Biochemist: The target is the bacterial transcription elongation factor GreA.

Target sequence: MAQAKPPAPEEQFEEEGILITEEGKRALEAELQRLLERERKEVLEHIRESRKVGEFMEDTDYDDAKKEQAFIQGRIEELQQVLKMVKVVPKSKIPTHKVGFGSVVELTNLATGKKVTYRIVGPFEANPLEGKVSYQSPIGEALMHKKVGDTVEVKAPAGIVRYRVEKISR

Starting minibinder: RRRRLRRLRRRARFANHELFANHENQRIPDEQVDQILDTAETAEQVRDLMRLFYNIDEENEDGLEAFLDAVEEVFELRRQ

Co-folded model of the target and the binder:
Amino acid sequence: MAQAKPPAPEEQFEEEGILITEEGKRALEAELQRLLERERKEVLEHIRESRKVGEFMEDTDYDDAKKEQAFIQGRIEELQQVLKMVKVVPKSKIPTHKVGFGSVVELTNLATGKKVTYRIVGPFEANPLEGKVSYQSPIGEALMHKKVGDTVEVKAPAGIVRYRVEKISR
Amino acid sequence: RRRRLRRLRRRARFANHELFANHENQRIPDEQVDQILDTAETAEQVRDLMRLFYNIDEENEDGLEAFLDAVEEVFELRRQ
Repeated sequence: MAQAKPPAPEEQFEEEGILITEEGKRALEAELQRLLERERKEVLEHIRESRKVGEFMEDTDYDDAKKEQAFIQGRIEELQQVLKMVKVVPKSKIPTHKVGFGSVVELTNLATGKKVTYRIVGPFEANPLEGKVSYQSPIGEALMHKKVGDTVEVKAPAGIVRYRVEKISR
Repeated sequence: RRRRLRRLRRRARFANHELFANHENQRIPDEQVDQILDTAETAEQVRDLMRLFYNIDEENEDGLEAFLDAVEEVFELRRQ
């Protein structure tokens, strides 16, 4: 009975959790609420109005409205499942001596000399255009556990992109 | 022509939904598709962005190409 061999169940619980920031979880909850109350109703009203007019006009607009309604419903179901599987990482758990979840990382692109700043976040809140990159993305994976001064290489379709880690904060 | 652009943008969003139909945790929100369409200038820029910042399964190559085709239609109309 003194065999501590099966730690797998506890690791599976931790691995099954997908990390998200506090702000990211609130944003998903707000999106779900909005879809349940406003956009779903508006899409349904549009479909009903388009159906009356569409019998005298092009079917293309009616079909697009039906597809949009179906995808809104699918997004609602997706958000409900996502919210069950996410694991919030509080700000107090964000490291500053190495890149970890939630870190703000300043990088220099070694080919161009340009600086970029990314925050490492979960996949459900990522938005690269706002500087939020998923820890599961290629660039996010390459950055994890790196320290100031490290060089990071990321494969992209146009070739290898090289960055140097300049600063890590929270 | 604004109506045609709006329809093409909607088609790009639908192609994105189909690309990720079996990969729930990687789907690009519609708002981000709109941001991509407003910010990028070429389909190749979008391909680089998708490959670098989103985790696209290799078995979804046909879906990625369909999404990029829809994106290119938006860019072509916008250049007129």

Structural biologist: All structures and binding effects here are predicted by computation, not measured.

Biochemist: Binder Q32, in helix 2, hydrogen-bonds to the backbone of target A126 and rests against N127. Does Q32S make this a weaker binder?

Structural biologist: Yes, it is predicted to be weaker, and no reliable bound arrangement emerges. Serine is probably too short to reach that target loop. The starting design remains the template.

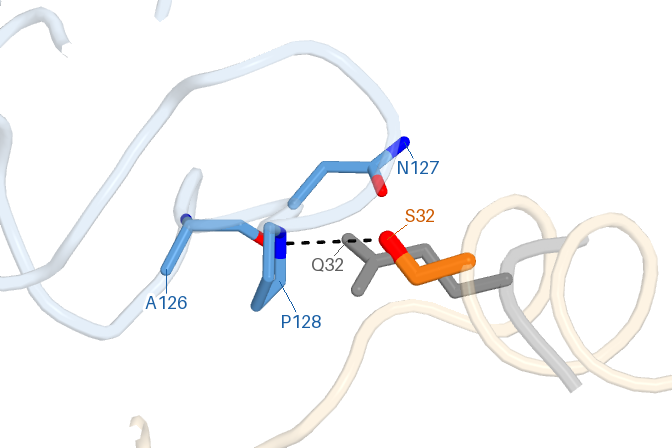
Q32S beside target A126, N127 and P128, with the old side chain gray, the new one orange and target residues blue. These views use one predicted model apiece and draw its polar contacts as dashes; only those that persist from model to model count as bonds in the text.

Biochemist: Binder R10, in helix 1, forms salt bridges with target D64 and E68, while binder loop residue P29 grazes target R75. Is R10N+P29E something I'd regret ordering?

Structural biologist: Not really; predicted binding is about the same, so the template stays. E29 gains a salt bridge to target R75, but N10 only brushes D64, and binder R3 loses its bridge to target D61. The gain and losses may cancel.

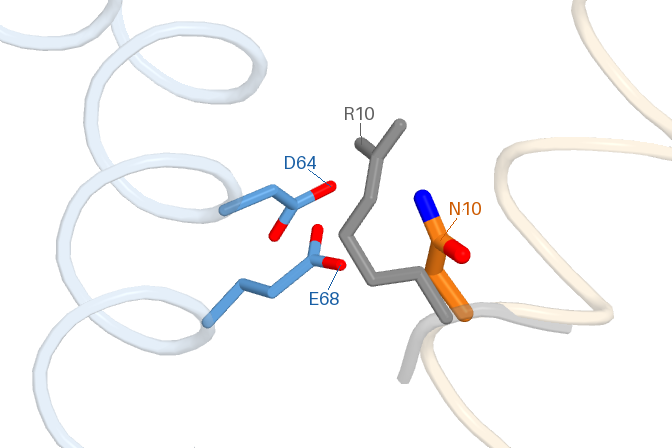
R10N beside target D64 and E68.

Biochemist: Binder L49, in helix 3, lies against target L129. What does L49Y do to the strength of the complex?

Structural biologist: Nothing notable in the prediction, and the template keeps leucine. The ring covers target P128 as well as L129, but binder E31 loses its salt bridge to target R34, perhaps offsetting that.

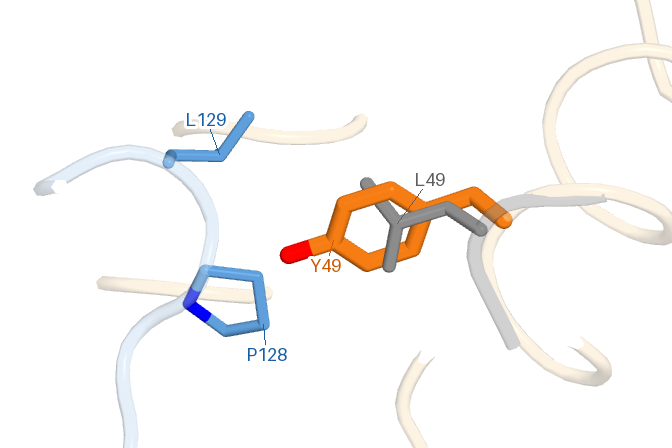
L49Y beside target P128 and L129.

Biochemist: Binder loop residue E24 makes glancing contact with target E78 and F124. Choose one label for E24P: beneficial, detrimental, or neutral.

Structural biologist: Beneficial, as modelled, so it joins the template. Proline only skims target E78, so contacts don't explain the gain. It may stiffen the loop or relieve repulsion between the two glutamates.

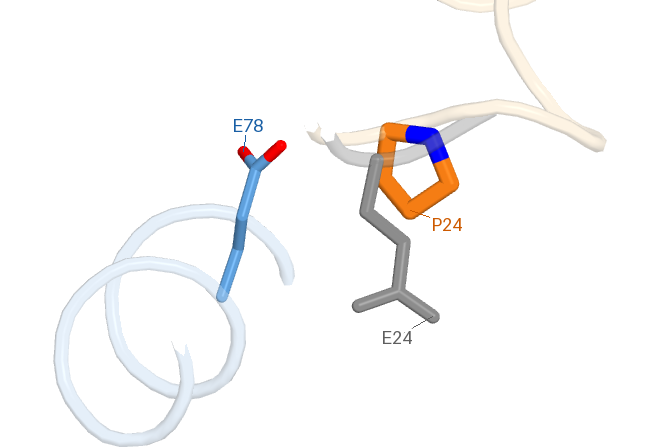
E24P beside target E78.

Biochemist: Binder P24 skims target E78, and binder R47, in helix 3, leans on target P157. After P24H+R47V, is binding more or less avid?

Structural biologist: Less avid, the prediction suggests, so neither is kept. H24 packs against target E78, and binder N25 gains contacts with target P123 and Q136, but V47 has no lasting partner. Losing either proline's rigidity or arginine's reach could be responsible.

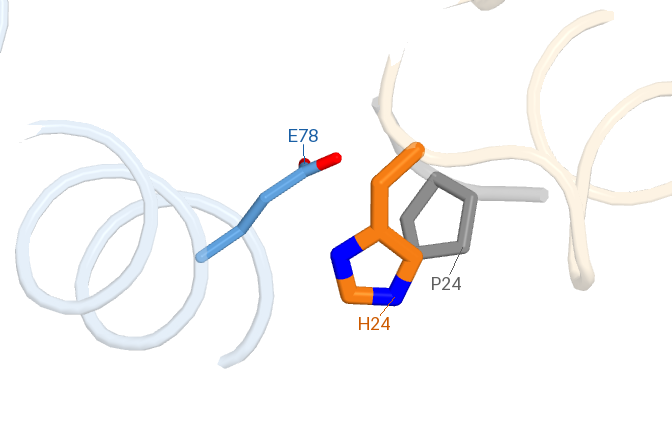
P24H beside target E78.

Biochemist: Binder loop residue R27 forms a salt bridge with target E78, and binder Q35, in helix 2, hydrogen-bonds to target N127 and E130. Does R27T+Q35Y weaken binding?

Structural biologist: Yes, predicted binding is far weaker, and the template stands. The binder cannot be placed with confidence. Both polar links may be lost, though this pair cannot apportion the blame.

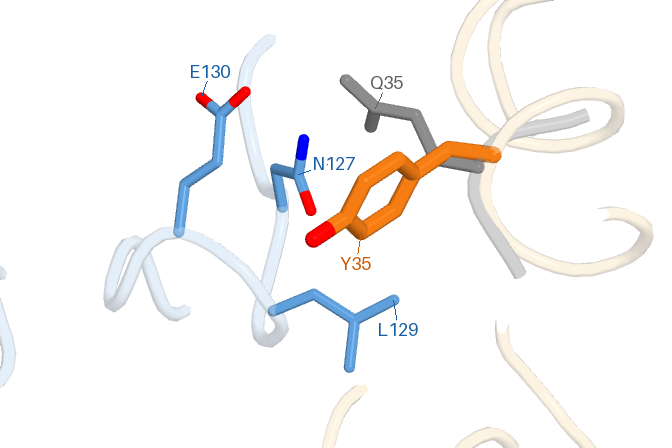
Q35Y beside target N127, L129 and E130.

Biochemist: Take binder Q35 alone, with those hydrogen bonds to target N127 and E130. Would I regret ordering Q35T?

Structural biologist: Probably; computed binding gets worse, so glutamine stays. Threonine settles against target L129 and makes neither hydrogen bond. It is polar, but apparently too short to reach glutamine's partners.

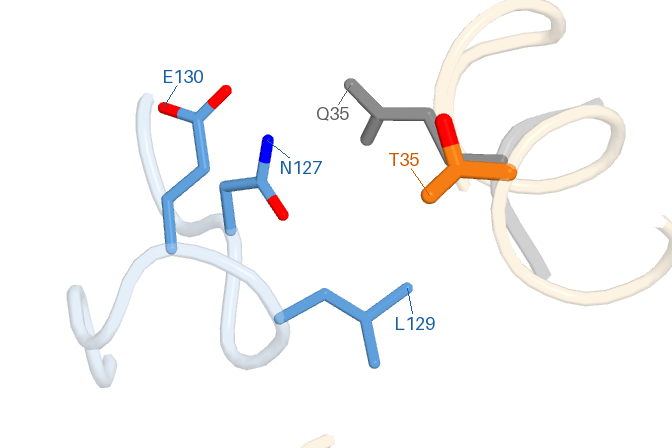
Q35T beside target N127, L129 and E130.

Biochemist: And what does Q35L, replacing that same partner of target N127 and E130, do to the strength of the complex?

Structural biologist: It is predicted to weaken it greatly, leaving no dependable binding geometry, and is dropped. Leucine has roughly glutamine's bulk, but its side chain cannot hydrogen-bond, which suggests that the amide is what matters here.

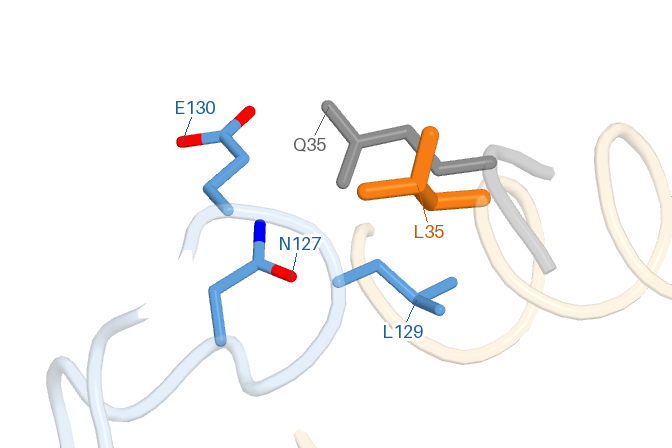
Q35L beside target N127, L129 and E130.

Biochemist: Binder D48, in helix 3, just reaches target P157. Is D48L beneficial, detrimental, or neutral?

Structural biologist: Neutral, by prediction, so the template is unchanged. Leucine only brushes target A156 and P157, and binder F14 loses contact with target E68. The new side chain probably buries too little surface to help.

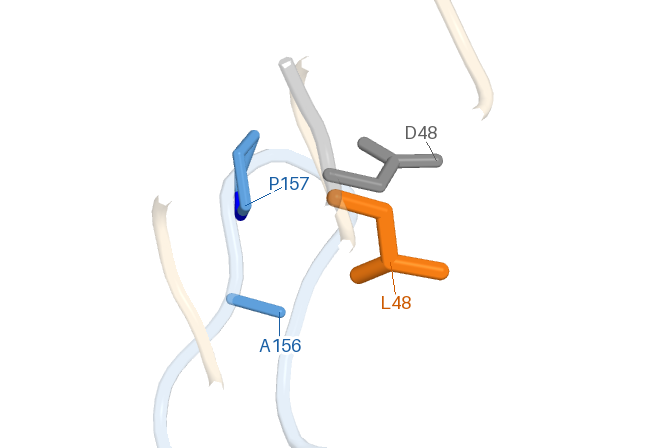
D48L beside target A156 and P157.

Biochemist: Binder F53, in helix 3, nestles among target Y118, P128, V133 and I139. After F53L, does the binder hold on more or less avidly?

Structural biologist: Much less avidly, according to the model, with no trustworthy placement on the target. Leucine is hydrophobic too, but probably cannot fill this pocket as the flat ring does. F53 stays.

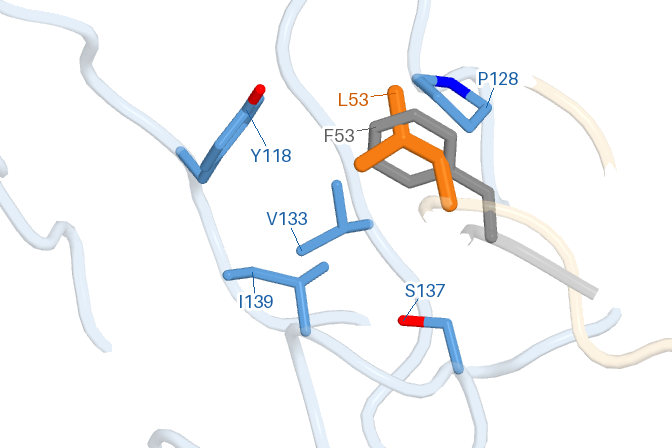
F53L among target Y118, P128, V133, S137 and I139.

Biochemist: Binder H17, in helix 1, sits against target F71. Does H17L make a weaker binder?

Structural biologist: No, expected binding is essentially unchanged, and histidine stays. Leucine also rests on target F71, while binder R27 adds packing against target E78. The contact with F71 seems not to require a ring.

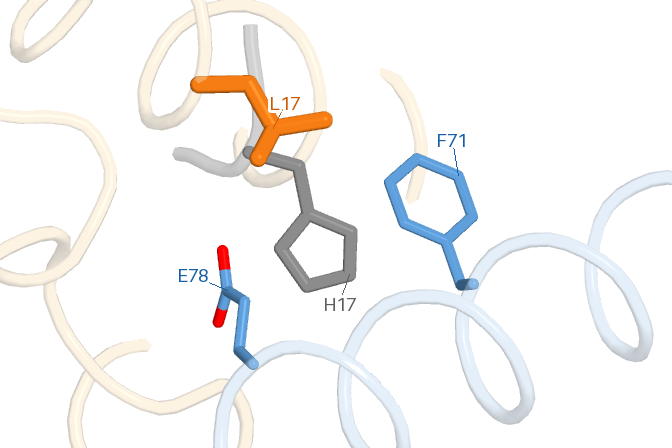
H17L beside target F71 and E78.

Biochemist: Binder L52, in helix 3, touches target V154 and A156 and makes a backbone-to-backbone hydrogen bond with I139. Is L52Y an order I'd regret?

Structural biologist: Probably; modelled binding worsens, so leucine is retained. Tyrosine lies against target P138, K155, A156 and P157, losing the V154 contact and the backbone bond. Its larger, polar-tipped ring may not fit where leucine sits.

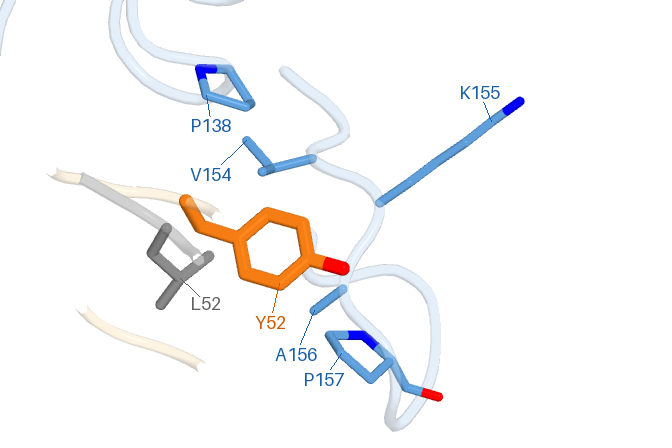
L52Y among target P138, V154, K155, A156 and P157.

Biochemist: Back to binder F53, surrounded by target Y118, P128, V133 and I139. How does F53W affect the strength of the complex?

Structural biologist: It sharply weakens it in the prediction, and no convincing complex forms, so the template stands. Tryptophan is probably too bulky. With the smaller leucine also faring badly, the pocket looks closely matched to phenylalanine.

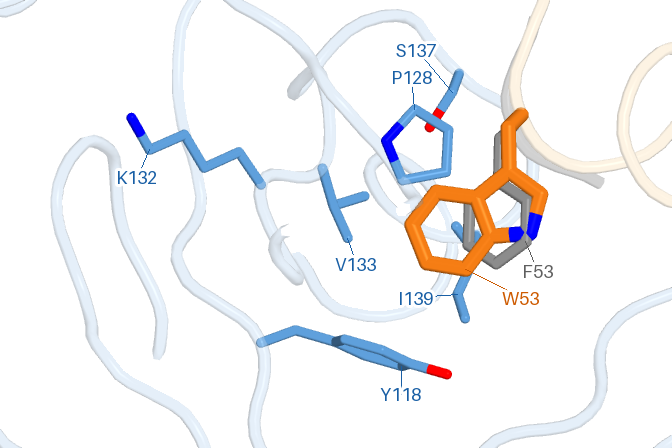
F53W among target Y118, P128, V133 and I139.

Biochemist: In the template, binder L49 lightly touches target L129, and binder R51, also in helix 3, rests on target P157. Which label fits L49Y+R51Y: beneficial, detrimental, or neutral?

Structural biologist: Beneficial, as computed, and both enter the template. Y49 covers target P128 and L129, and Y51 lies on P157. Binder D48 gains a hydrogen bond to the backbone of target A158, and binder L52 reaches target V161, while binder F14 and Y54 lose packing on target E68 and P128, respectively. Aromatic rings stack well on prolines, which may explain the gain. L49Y alone looks neutral on the earlier template, but that doesn't tell us whether Y51 suffices or the two cooperate.

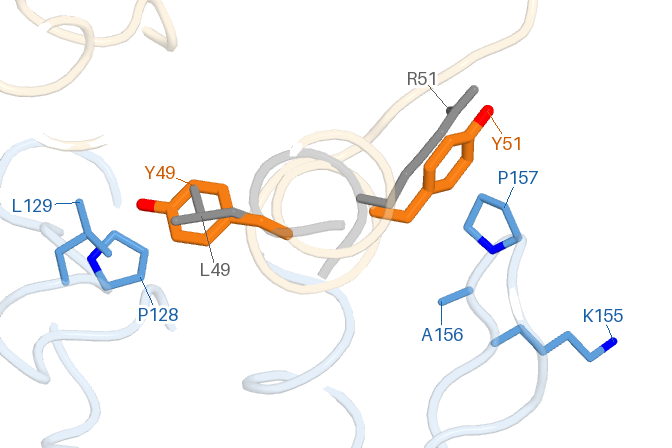
L49Y+R51Y beside target P128, L129, K155, A156 and P157.

Biochemist: Binder L52 now contacts target V154 and V161 and keeps its backbone bond to I139. Binder loop residue Y54 grazes target P128, S137 and P138. After L52F+Y54N, is binding more or less avid?

Structural biologist: Less avid, it seems from the model, so both are dropped. F52 keeps those contacts and adds target Y163, while N54 still grazes S137 and P138. The contacts don't readily explain the decline; crowding by phenylalanine or loss of the tyrosine ring might.

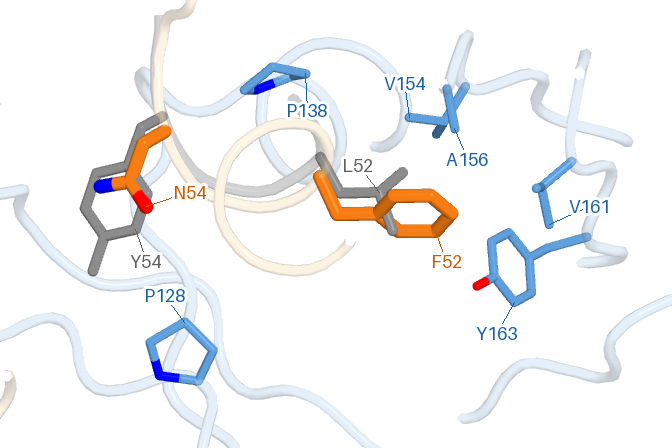
L52F+Y54N beside target P128, P138, V154, V161 and Y163.

Biochemist: Binder A40, in a loop, has no consistent contact with the target. Does A40F make the binder weaker?

Structural biologist: No, it is predicted to be stronger, and this variant becomes the template. Phenylalanine reaches target L129, probably burying hydrophobic surface that alanine is too small to cover.

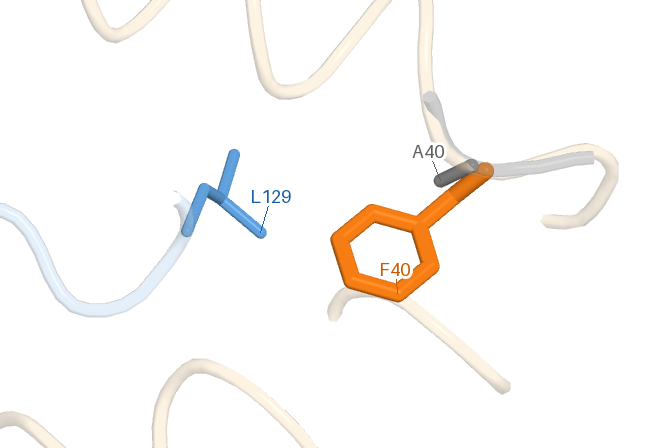
A40F beside target L129.

Biochemist: Binder loop residue N25 touches target P123 and F124 and hydrogen-bonds to Q136. Binder D48 bonds to the backbone of target A158. Would I regret ordering N25E+D48E?

Structural biologist: No, predicted binding improves, and both are carried forward. E25 keeps the packing but loses the bond to target Q136. E48 keeps its hydrogen bond and adds packing against target P157 and A158. Its extra methylene may help, but neither substitution can be credited separately.

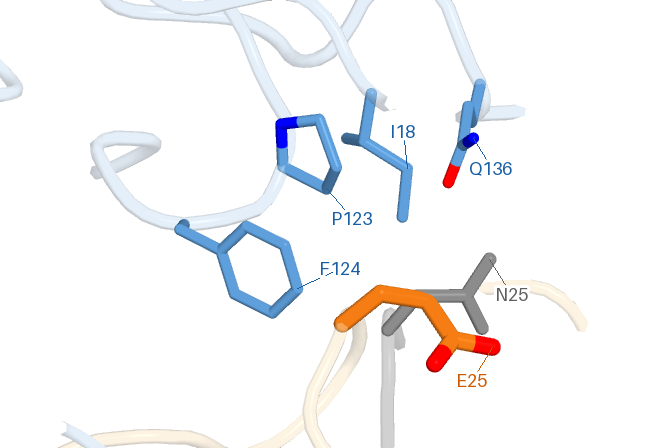
N25E beside target I18, P123, F124 and Q136.

Biochemist: Binder H17 still rests on target F71. What does H17W do to the strength of the complex?

Structural biologist: Nothing notable is predicted, so the template keeps histidine. Tryptophan makes no persistent target contact, suggesting that this position contributes little.

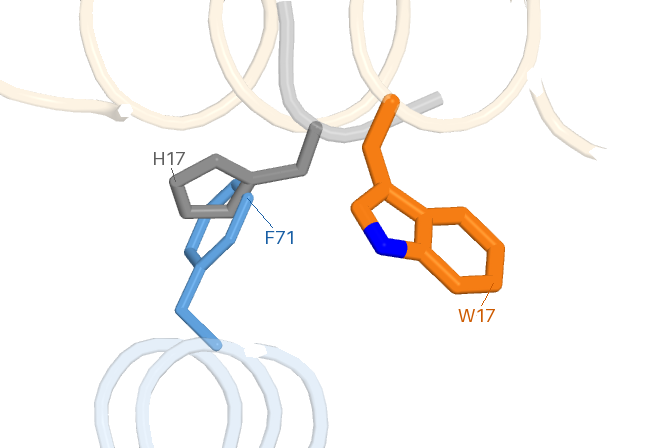
H17W beside target F71.

Biochemist: Which design ranks best overall?

Structural biologist: The one carrying E24P+N25E+A40F+D48E+L49Y+R51Y. It is predicted to bind far better than the start, with a confidently modelled interface.

Its sequence: RRRRLRRLRRRARFANHELFANHPEQRIPDEQVDQILDTFETAEQVREYMYLFYNIDEENEDGLEAFLDAVEEVFELRRQ

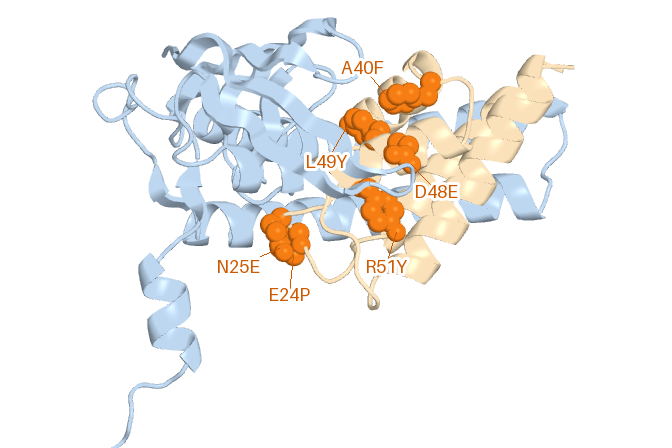
The whole final complex, with the target pale blue, the binder pale orange and side chains that differ from the start as orange spheres.

Biochemist: So what does this target want from a binder?

Structural biologist: The predictions favor a closely fitted hydrophobic core, with binder F53 among target Y118, P128, V133 and I139, and binder L52 against target V154 and V161, its backbone bonded to I139. They also favor glutamines at binder positions 32 and 35, long enough to hydrogen-bond with the target loop bearing A126, N127 and E130.

Around that core, they favor an aromatic ring at binder position 40 against target L129, and proline at binder position 24. Binder Y49 and Y51 are favored as a pair, over target P128 and P157, as are binder E25 and E48. Position 17 seems tolerant. The changes to avoid are shrinking or enlarging binder F53, shortening either glutamine, making position 35 hydrophobic, and putting tyrosine, or possibly any aromatic ring, at position 52.